Side-chain swaps in a nanobody against a Corynebacterium ABC transporter protein

The target is an ABC transporter domain-containing protein from Corynebacterium: MLTIDADYGHSAALGHLNRSFDVGRVYGLKGPNGAGKSTLLQTLSGEIAPLNGTVFIDGAAPGSAAAAGSVISVGDPVFLPDLTVGEHFSVLSRRTGVDFTEIHELWALDQAILNSAVSDLSSGQRQRVYLAAQLYQPAKALLIDEPERHLDHTWIDFLAEELRHLAADGRCVVLASHSPAIFDACDEVVEIS

Starting nanobody binder, numbered sequentially: QVQLQESGGGLVQAGGSLRLSCTTSGFIRLLSLASWFRQAPGEEREFVGAINMKDGSTDYADSVEGRFTISRDNAKNTFYLQMNSLKTEDTAVYYCARSLLKLRAARSVSKYFVWGQGTQVTVSS

Co-folded model of the target and the binder:
């Protein structure tokens, strides 16, 4: 369970939140650009400290040694520059223990894509590869920033269903989005003003 | 939500046998690894063994190898722990778990989030 009772911001508070985010549920952060959604996600992940107050995952501060591996952030795509897509998945599988075989099929990552360098992919293909790599990491909490970026409506609908499956598999999912289809998949929507 | 339910625990004399079952309910899509763990009072949860539900490959902790066998019934969404030649040190709460991990990563307790509630196994001398 992920809990927050804190001010979030880099130097001045952008907002305050007091609530819990439960395992098995999908939470959507809704609000205009610049309202602090990304800063809130970074605070929940432990990438930055809360300005005032606390954040806990199962009683430990995110970013602490006791919480190591409990949280994964999913934001802008990041890839190693000299690997094929398939090699990127091989490195991840070795590091994490995750079996990506069925995940490749779910995300329509055929052999042509797996043999491609990341630089040869379209932005939509890069987004699919990134989501397939990150959403299944063995972390209890997924903190996701605008995952619909570069996806067409068919893939957004698939992603919306996949977020529900990830939560049903015992994860806590907290996301920022502008997509109505993504918000329709959320169990709760949290307004960020 | 995917749920796991253990059954078959109980009291057995040393040298005896017991068979545990773990049935999965809910939609199972990516959770091919099925594992057994156990926890004695005051101890950390420890790996017992695992089976890959798709290919049937198995791995066992050294302390139980040759005595315990894991099997599967995919039609019933169930996997089993057959425990033979039981010893008093096998006394524990037994938990089943599932994940998307490869068999070689099965021993990492912290990488599982789908767990049963546990069933008590007590081995008397």
């Amino acid at each position: 369970m992920l809990t927050i009772d804190a001010d979030y911001g880099h130097s001045a508070a952008l907002g305050h939140l007091n609530r819990s985010f439960d395992v098995g549920r999908v939470y959507g952060l809704k609000g205009p650009n610049g309202a602090g959604k990304s800063t809130l996600l970074q605070t929940l992940s432990g990438e930055i400290a809360p300005l005032n107050g606390t954040v806990f995952i199962d009683g430990a501060a995110p970013g602490s040694a006791a919480a190591a591996g409990s949280v994964i952030s999913v934001g802008d795509p990041v890839f190693l520059p000299d690997l094929t897509v398939g090699e990127h998945f091989s490195v991840l599988s070795r590091r994490t223990g995750v079996d990506f075989t069925e995940i490749h099929e779910l995300w329509a990552l055929d052999q042509a894509i797996l043999n491609s360098a990341v630089s040869d992919l379209s932005s939509g293909q890069r987004q699919r590869v990134y989501l397939a790599a990150q959403l299944y990491q063995p972390a209890k909490a997924l903190l996701i920033d605008e995952p619909e970026r570069h996806l067409d409506h068919t893939w957004i609908d698939f992603l919306a269903e996949e977020l529900r499956h990830l939560a049903a598999d015992g994860r806590c999912v907290v996301l920022a989005s502008h997509s109505p289809a993504i918000f329709d998949a959320c169990d709760e929507v949290v307004e960020i003003s | 939500q995917v749920q796991l339910q253990e059954s078959g625990g109980g009291l057995v004399q040393a040298g005896g046998s017991l068979r545990l079952s773990c049935t999965t309910s809910g939609f199972i899509r990516l959770l091919s690894l099925a594992s057994w763990f156990r926890q004695a009072p005051g101890e950390e949860r420890e790996f017992v063994g695992a089976i890959n539900m798709k290919d049937g490959s198995t791995d066992y902790a050294d302390s139980v190898e040759g005595r315990f066998t894991i099997s599967r019934d995919n039609a019933k969404n169930t996997f089993y722990l057959q425990m033979n030649s039981l010893k008093t040190e096998d006394t524990a709460v037994y938990y089943c778990a599932r994940s998307l991990l490869k068999l070689r990563a099965a021993r990492s307790v912290s990488k599982y989030f789908v767990w049963g509630q546990g069933t008590q196994v007590t081995v008397s001398s």

All structures are computer models, and all binding effects are predicted from them rather than measured.

Problem: The binder's Val114, in CDR3, rests against target Asp169. What does swapping Val114 to Asn do?

Solution: The swap is predicted to be neutral, so the parent, meaning the best design so far, stays. Asn114 hydrogen-bonds to the Asp169 backbone, apparently an even trade for the packing.

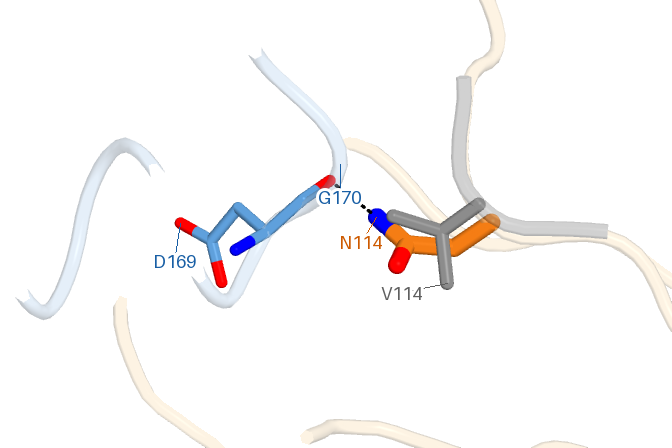
Val114 to Asn near Asp169 and Gly170, with the old side chain gray, the new one orange and target residues blue. Here and below, any dashes link polar atoms that lie close in one sampled model; the text follows the consensus of the predictions, so the two can differ.

Problem: Arg104 in CDR3 only grazes target Ser93 and Arg94. How does Arg104 to Tyr fare?

Solution: Predicted affinity is about level, and the parent stays. Tyr104 meets target Gly97 and hydrogen-bonds to the Ser93 backbone, but binder Lys102 loses its bond to Ser93, perhaps cancelling the gain.

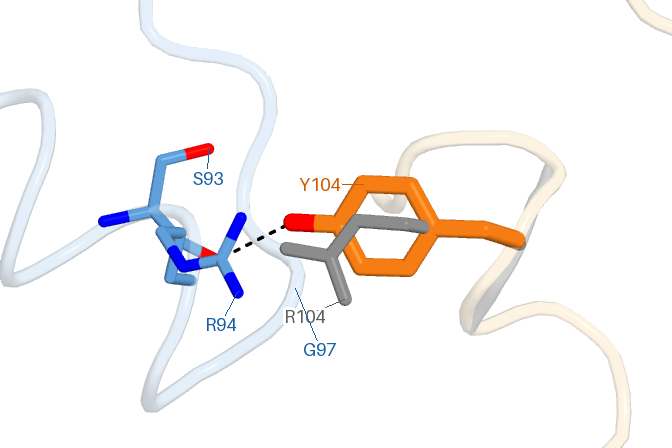
Arg104 to Tyr beside target Ser93, Arg94 and Gly97.

Problem: Binder Arg29 salt-bridges to target Glu162 and touches Leu106 and His165. Binder Leu100 contacts target Val98, Tyr136 and the Asp99 backbone, while Ala105 meets target Gly97. What follows from Arg29 to Leu, Leu100 to Tyr and Ala105 to Thr?

Solution: The candidate comes out far behind in the prediction and is dropped. It has no reliable placement on the target. The missing salt bridge may contribute, but no swap can be singled out.

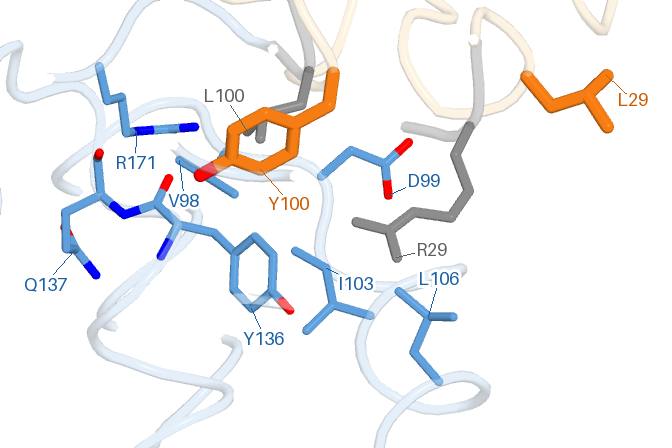
Leu100 to Tyr and Arg29 to Leu, overlaid on the parent's pose near target Val98, Leu106 and Tyr136.

Problem: Ser99 in CDR3 makes no lasting target contact. Does Ser99 to Thr matter?

Solution: Predicted affinity is much lower, so serine stays. Thr99 makes no lasting contact either. Binder Leu101 gains packing against target Val98 and Pro138, but hydrogen bonds vanish from Leu100 to target Asp99 and from Lys111 to target Thr96. The branched side chain may reshape the loop.

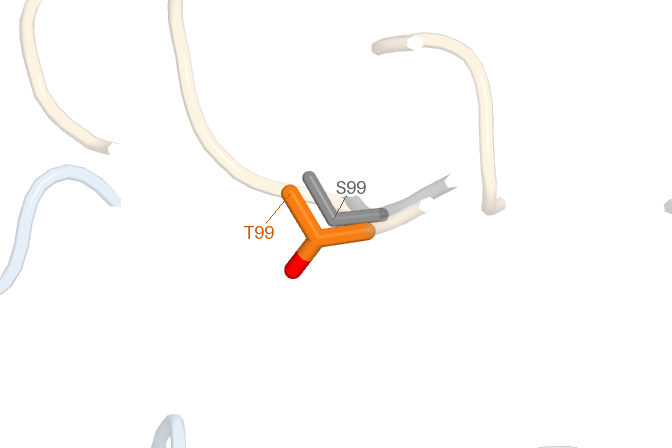
Ser99 to Thr, with no target residue near enough to draw.

Problem: Phe113 in CDR3 lies against target Pro138, Ala139, Lys140 and Gly170. What about Phe113 to Glu?

Solution: The predicted effect is strongly negative, and the swap is discarded. No dependable binding arrangement emerges. Despite the nearby lysine, this patch probably needs nonpolar packing.

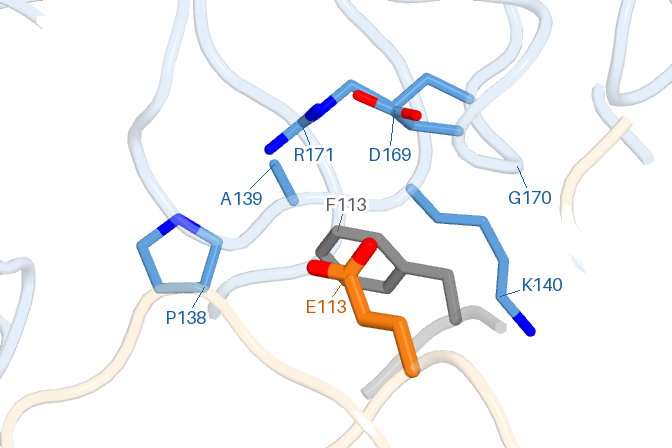
Phe113 to Glu among target Pro138, Ala139, Lys140 and Gly170.

Problem: Arg29 in CDR1 pairs with target Glu162 and leans on Leu106 and His165. What happens with Arg29 to Gly?

Solution: This is predicted to weaken binding greatly, so arginine stays. The binder's position becomes uncertain, plausibly because glycine removes both charge pairing and packing while loosening the loop.

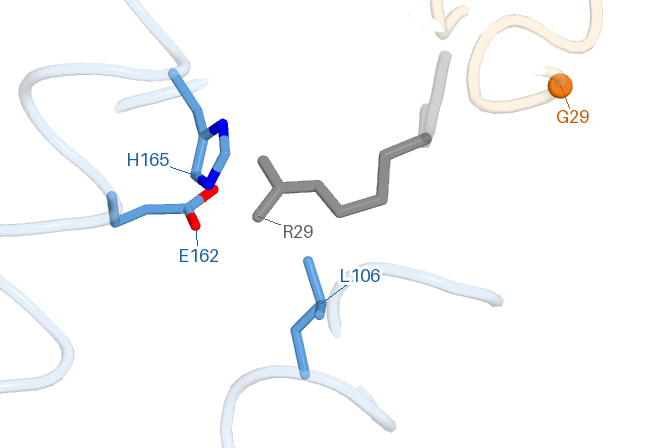
Arg29 to Gly, overlaid on the parent's pose near target Leu106, Glu162 and His165.

Problem: Lys102 in CDR3 hydrogen-bonds to target Ser93, touches Asp99 and pairs backbones with Gly97. How does Lys102 to Thr compare?

Solution: The prediction is roughly a tie, leaving the parent in place. Thr102 keeps the backbone pairing and Asp99 contact, and trades the Ser93 bond for another to Gly97. Binder Leu30 loses touch with target Leu106. Backbone pairing may matter more here than the side chain.

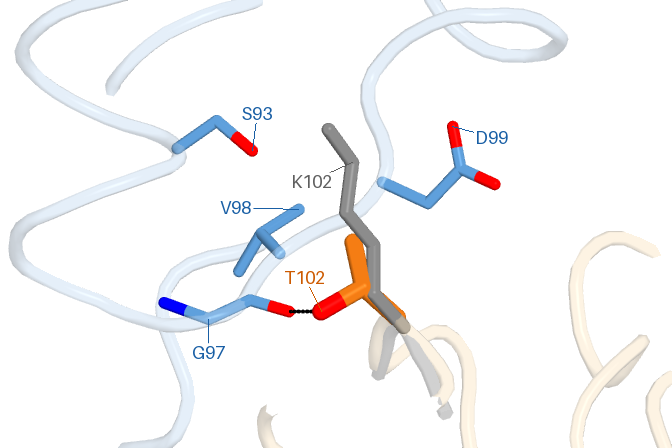
Lys102 to Thr beside target Ser93, Gly97 and Asp99.

Problem: Ser32 in CDR1 scarcely reaches target Glu102, and Val109 in CDR3 has no persistent contact. What comes of Ser32 to Asn with Val109 to Ala?

Solution: The candidate comes out ahead in the prediction and becomes the parent. Asn32 hydrogen-bonds to Glu102, although binder Lys54 stops packing against that glutamate. Ala109 remains unengaged. The new bond is a plausible cause, but the swaps are not tested separately.

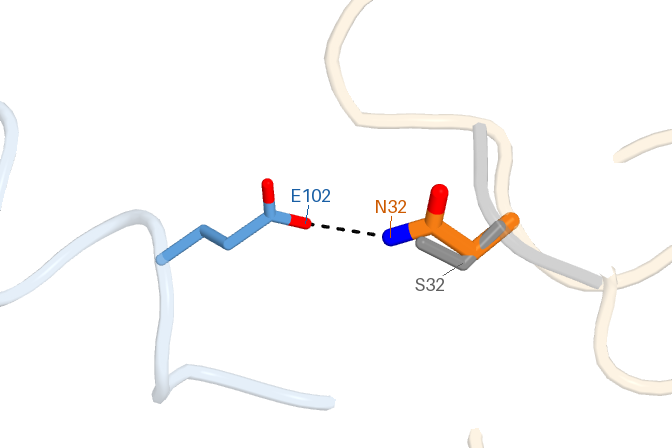
Ser32 to Asn beside target Glu102.

Problem: Leu30 in CDR1 nestles among target Glu102, Ile103, Leu106 and Tyr136, and binder Ala105 touches target Gly97. What do Leu30 to Lys and Ala105 to Leu do?

Solution: Together they are predicted to be highly deleterious, and neither is kept. No trustworthy complex emerges. A charge in a largely hydrophobic pocket could be responsible, as could extra bulk at 105.

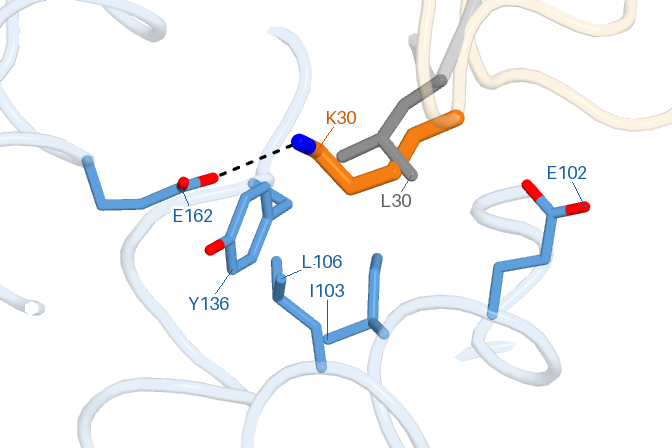
Leu30 to Lys among target Glu102, Ile103, Leu106 and Tyr136.

Problem: Binder Asn32 hydrogen-bonds to target Glu102. What is the effect of Asn32 to Asp?

Solution: Predicted affinity is lower, so asparagine stays. Aspartate has nearly the same shape but puts a negative charge beside Glu102, probably replacing a hydrogen bond with repulsion.

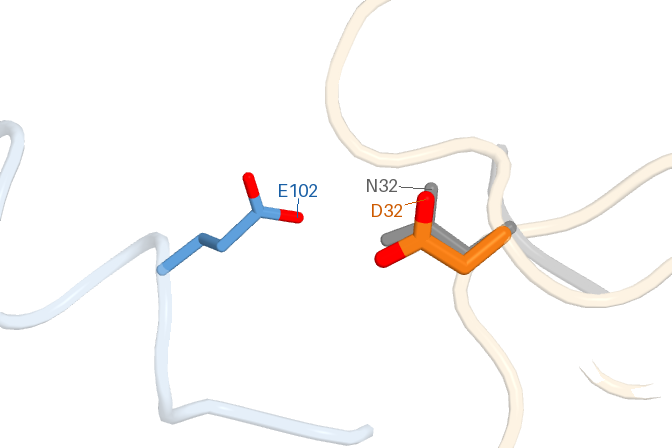
Asn32 to Asp beside target Glu102.

Problem: Binder Leu30 occupies the target's Ile103, Leu106 and Tyr136 pocket, while Phe113 covers target Pro138 through Lys140, Gly170 and Arg171. How do Leu30 to Tyr and Phe113 to Asp fare?

Solution: The pair falls far behind in the prediction and is set aside. Its docking is uncertain. Aspartate may repeat glutamate's difficulty at 113, and tyrosine may crowd the pocket.

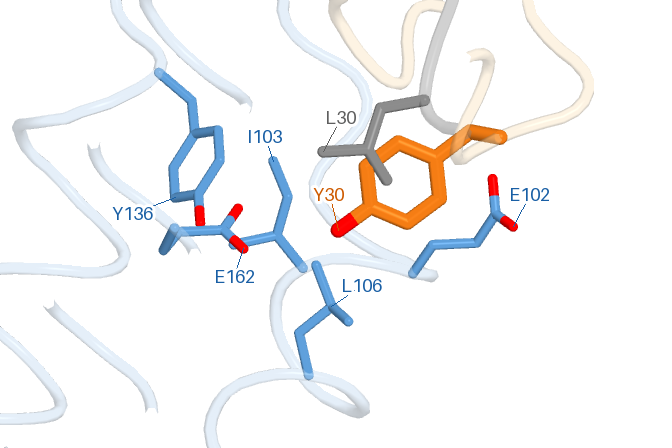
Leu30 to Tyr, overlaid on the parent's pose near target Ile103, Leu106 and Tyr136.

Problem: Binder Arg29 bonds to target Glu162 and His165, Leu30 fills its pocket, and Leu101 touches target Gly97. What about Arg29 to Tyr, Leu30 to Asp and Leu101 to Asp?

Solution: The swaps are predicted to weaken binding sharply, and the parent stands. No credible placement is found. Removing a salt bridge and turning nonpolar contacts acidic, against an already acidic surface, may all contribute.

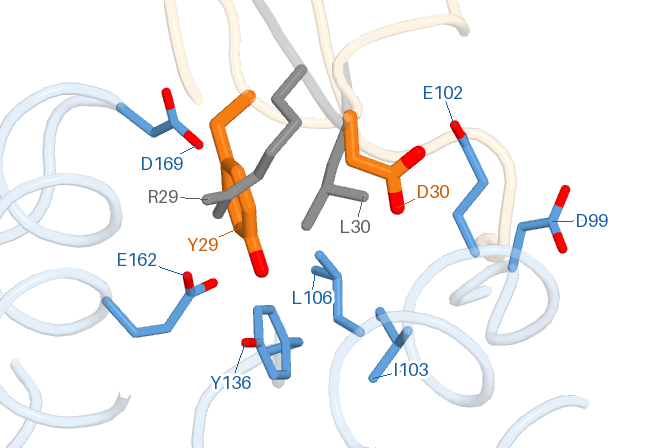
Arg29 to Tyr and Leu30 to Asp, overlaid on the parent's pose near target Glu102, Leu106 and Glu162.

Problem: Binder Leu30 and Leu100 both touch target Tyr136, the former also reaching Glu102, Ile103 and Leu106, the latter Val98 and Asp99. What follows from Leu30 to Ile and Leu100 to Phe?

Solution: The predicted effect is about neutral, and the parent stays. Ile30 lets go of Glu102, while Phe100 keeps the old contacts and adds target Arg171. These hydrophobic replacements seem tolerated, though opposing effects could cancel.

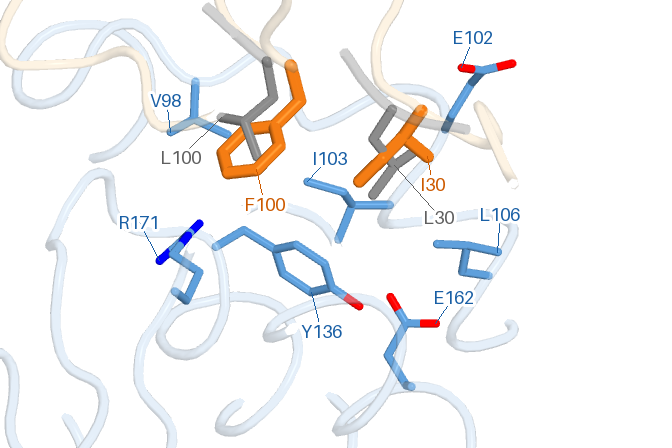
Leu100 to Phe and Leu30 to Ile near target Val98, Leu106, Tyr136 and Arg171.

Problem: Binder Phe113 spans target Pro138, Ala139, Lys140, Gly170 and Arg171. How does Phe113 to Leu compare?

Solution: Predicted affinity is higher, making this the parent. Leu113 touches the same residues, while binder Leu30 loses contact with target Ile103. The contacts do not explain the gain; a smaller nonpolar side chain may simply fit more comfortably.

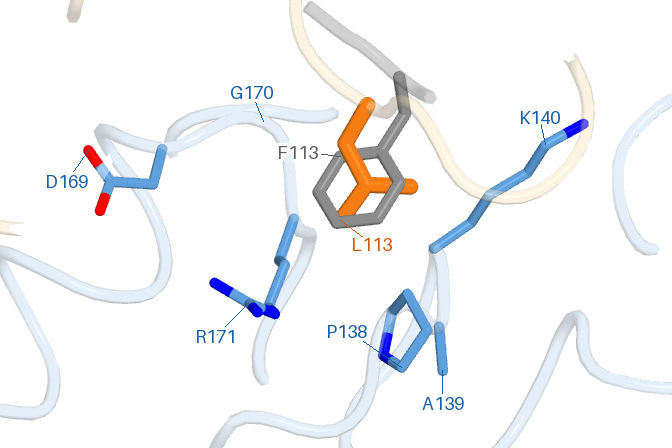
Phe113 to Leu among target Pro138, Lys140, Gly170 and Arg171.

Problem: Binder Leu100 touches target Val98 and Tyr136 and pairs backbones with Asp99. Binder Arg104 brushes target Ser93 and Arg94, and Ala109 has no stable contact. What do Leu100 to Asn, Arg104 to Lys and Ala109 to Val do?

Solution: The combination is predicted to be beneficial and becomes the parent. Asn100 keeps the Asp99 pairing and exchanges its packing for a hydrogen bond to the Tyr136 backbone. Lys104 and Val109 make no lasting contact. Binder Arg29 regains target Leu106, and Leu30 regains target Ile103. The new bond and restored packing may help, but no swap is isolated.

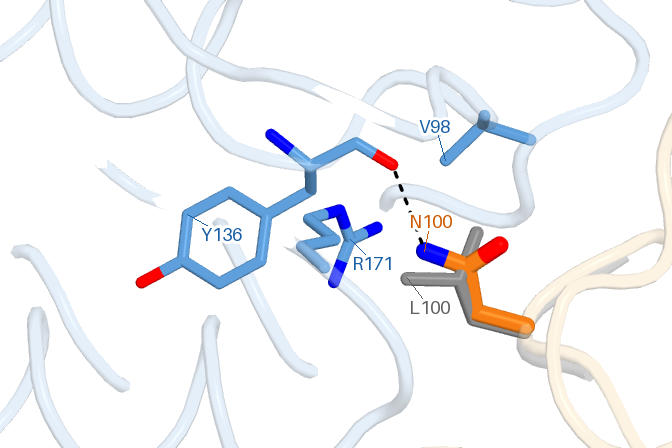
Leu100 to Asn beside target Val98, Tyr136 and Arg171.

Problem: Binder Asn32 bonds to target Glu102, Ala105 meets target Gly97, and Leu113 covers the target's Pro138 patch. What comes of Asn32 to Arg, Ala105 to Phe and Leu113 to Phe?

Solution: The predicted effect is negative, so the parent stays. Arg32 salt-bridges to Glu102, Phe105 adds target Arg94, Phe113 covers the same patch, and binder Asn100 gains target Val98. However, binder Lys54 loses its Glu102 salt bridge, and Val114 leaves target Asp169. Arginine may merely displace Lys54, and restoring phenylalanine may undo the earlier gain.

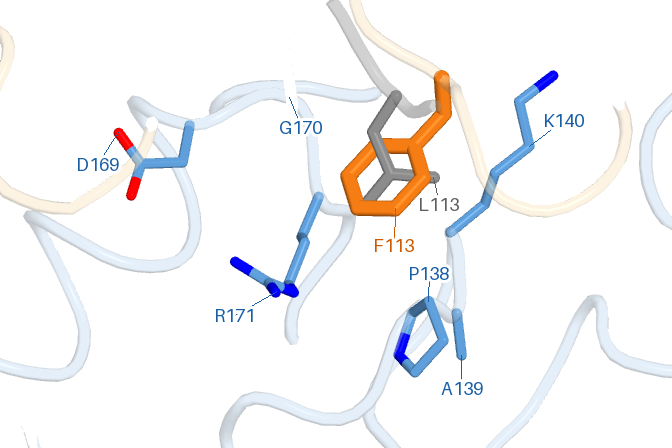
Leu113 to Phe among target Pro138, Lys140, Gly170 and Arg171.

The best design overall carries Ser32 to Asn, Leu100 to Asn, Arg104 to Lys and Phe113 to Leu, with a confidently modelled interface and much higher predicted affinity than the start: QVQLQESGGGLVQAGGSLRLSCTTSGFIRLLNLASWFRQAPGEEREFVGAINMKDGSTDYADSVEGRFTISRDNAKNTFYLQMNSLKTEDTAVYYCARSNLKLKAARSVSKYLVWGQGTQVTVSS

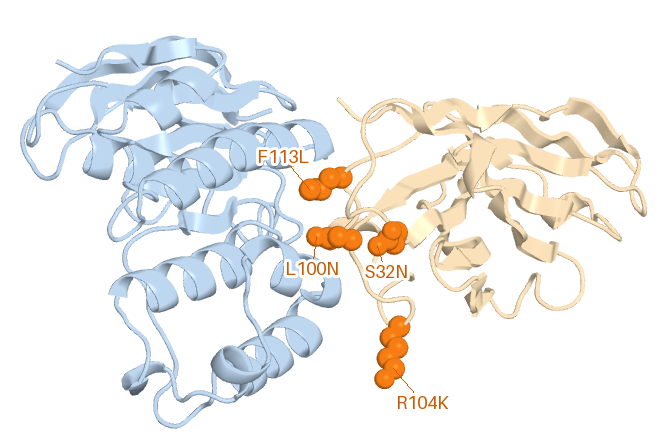
The final complex, with the target pale blue, the binder pale orange and side chains that differ from the start as orange spheres.

In CDR1, the predictions favor arginine at 29 for target Glu162, an aliphatic side chain at 30 against target Leu106 and Tyr136, and a neutral hydrogen-bond donor at 32 that shares target Glu102 with binder Lys54. In CDR3, they favor backbone bonds from 100 and 102 to target Asp99 and Gly97, serine at 99, and leucine at 113 on the target's Pro138 patch. Asparagine suits 100, at least alongside its companion swaps.

They disfavor acidic residues at 32 and 113, glycine at 29 and threonine at 99. Charged residues and tyrosine at 30 also look unfavorable, though that evidence comes only from combined swaps.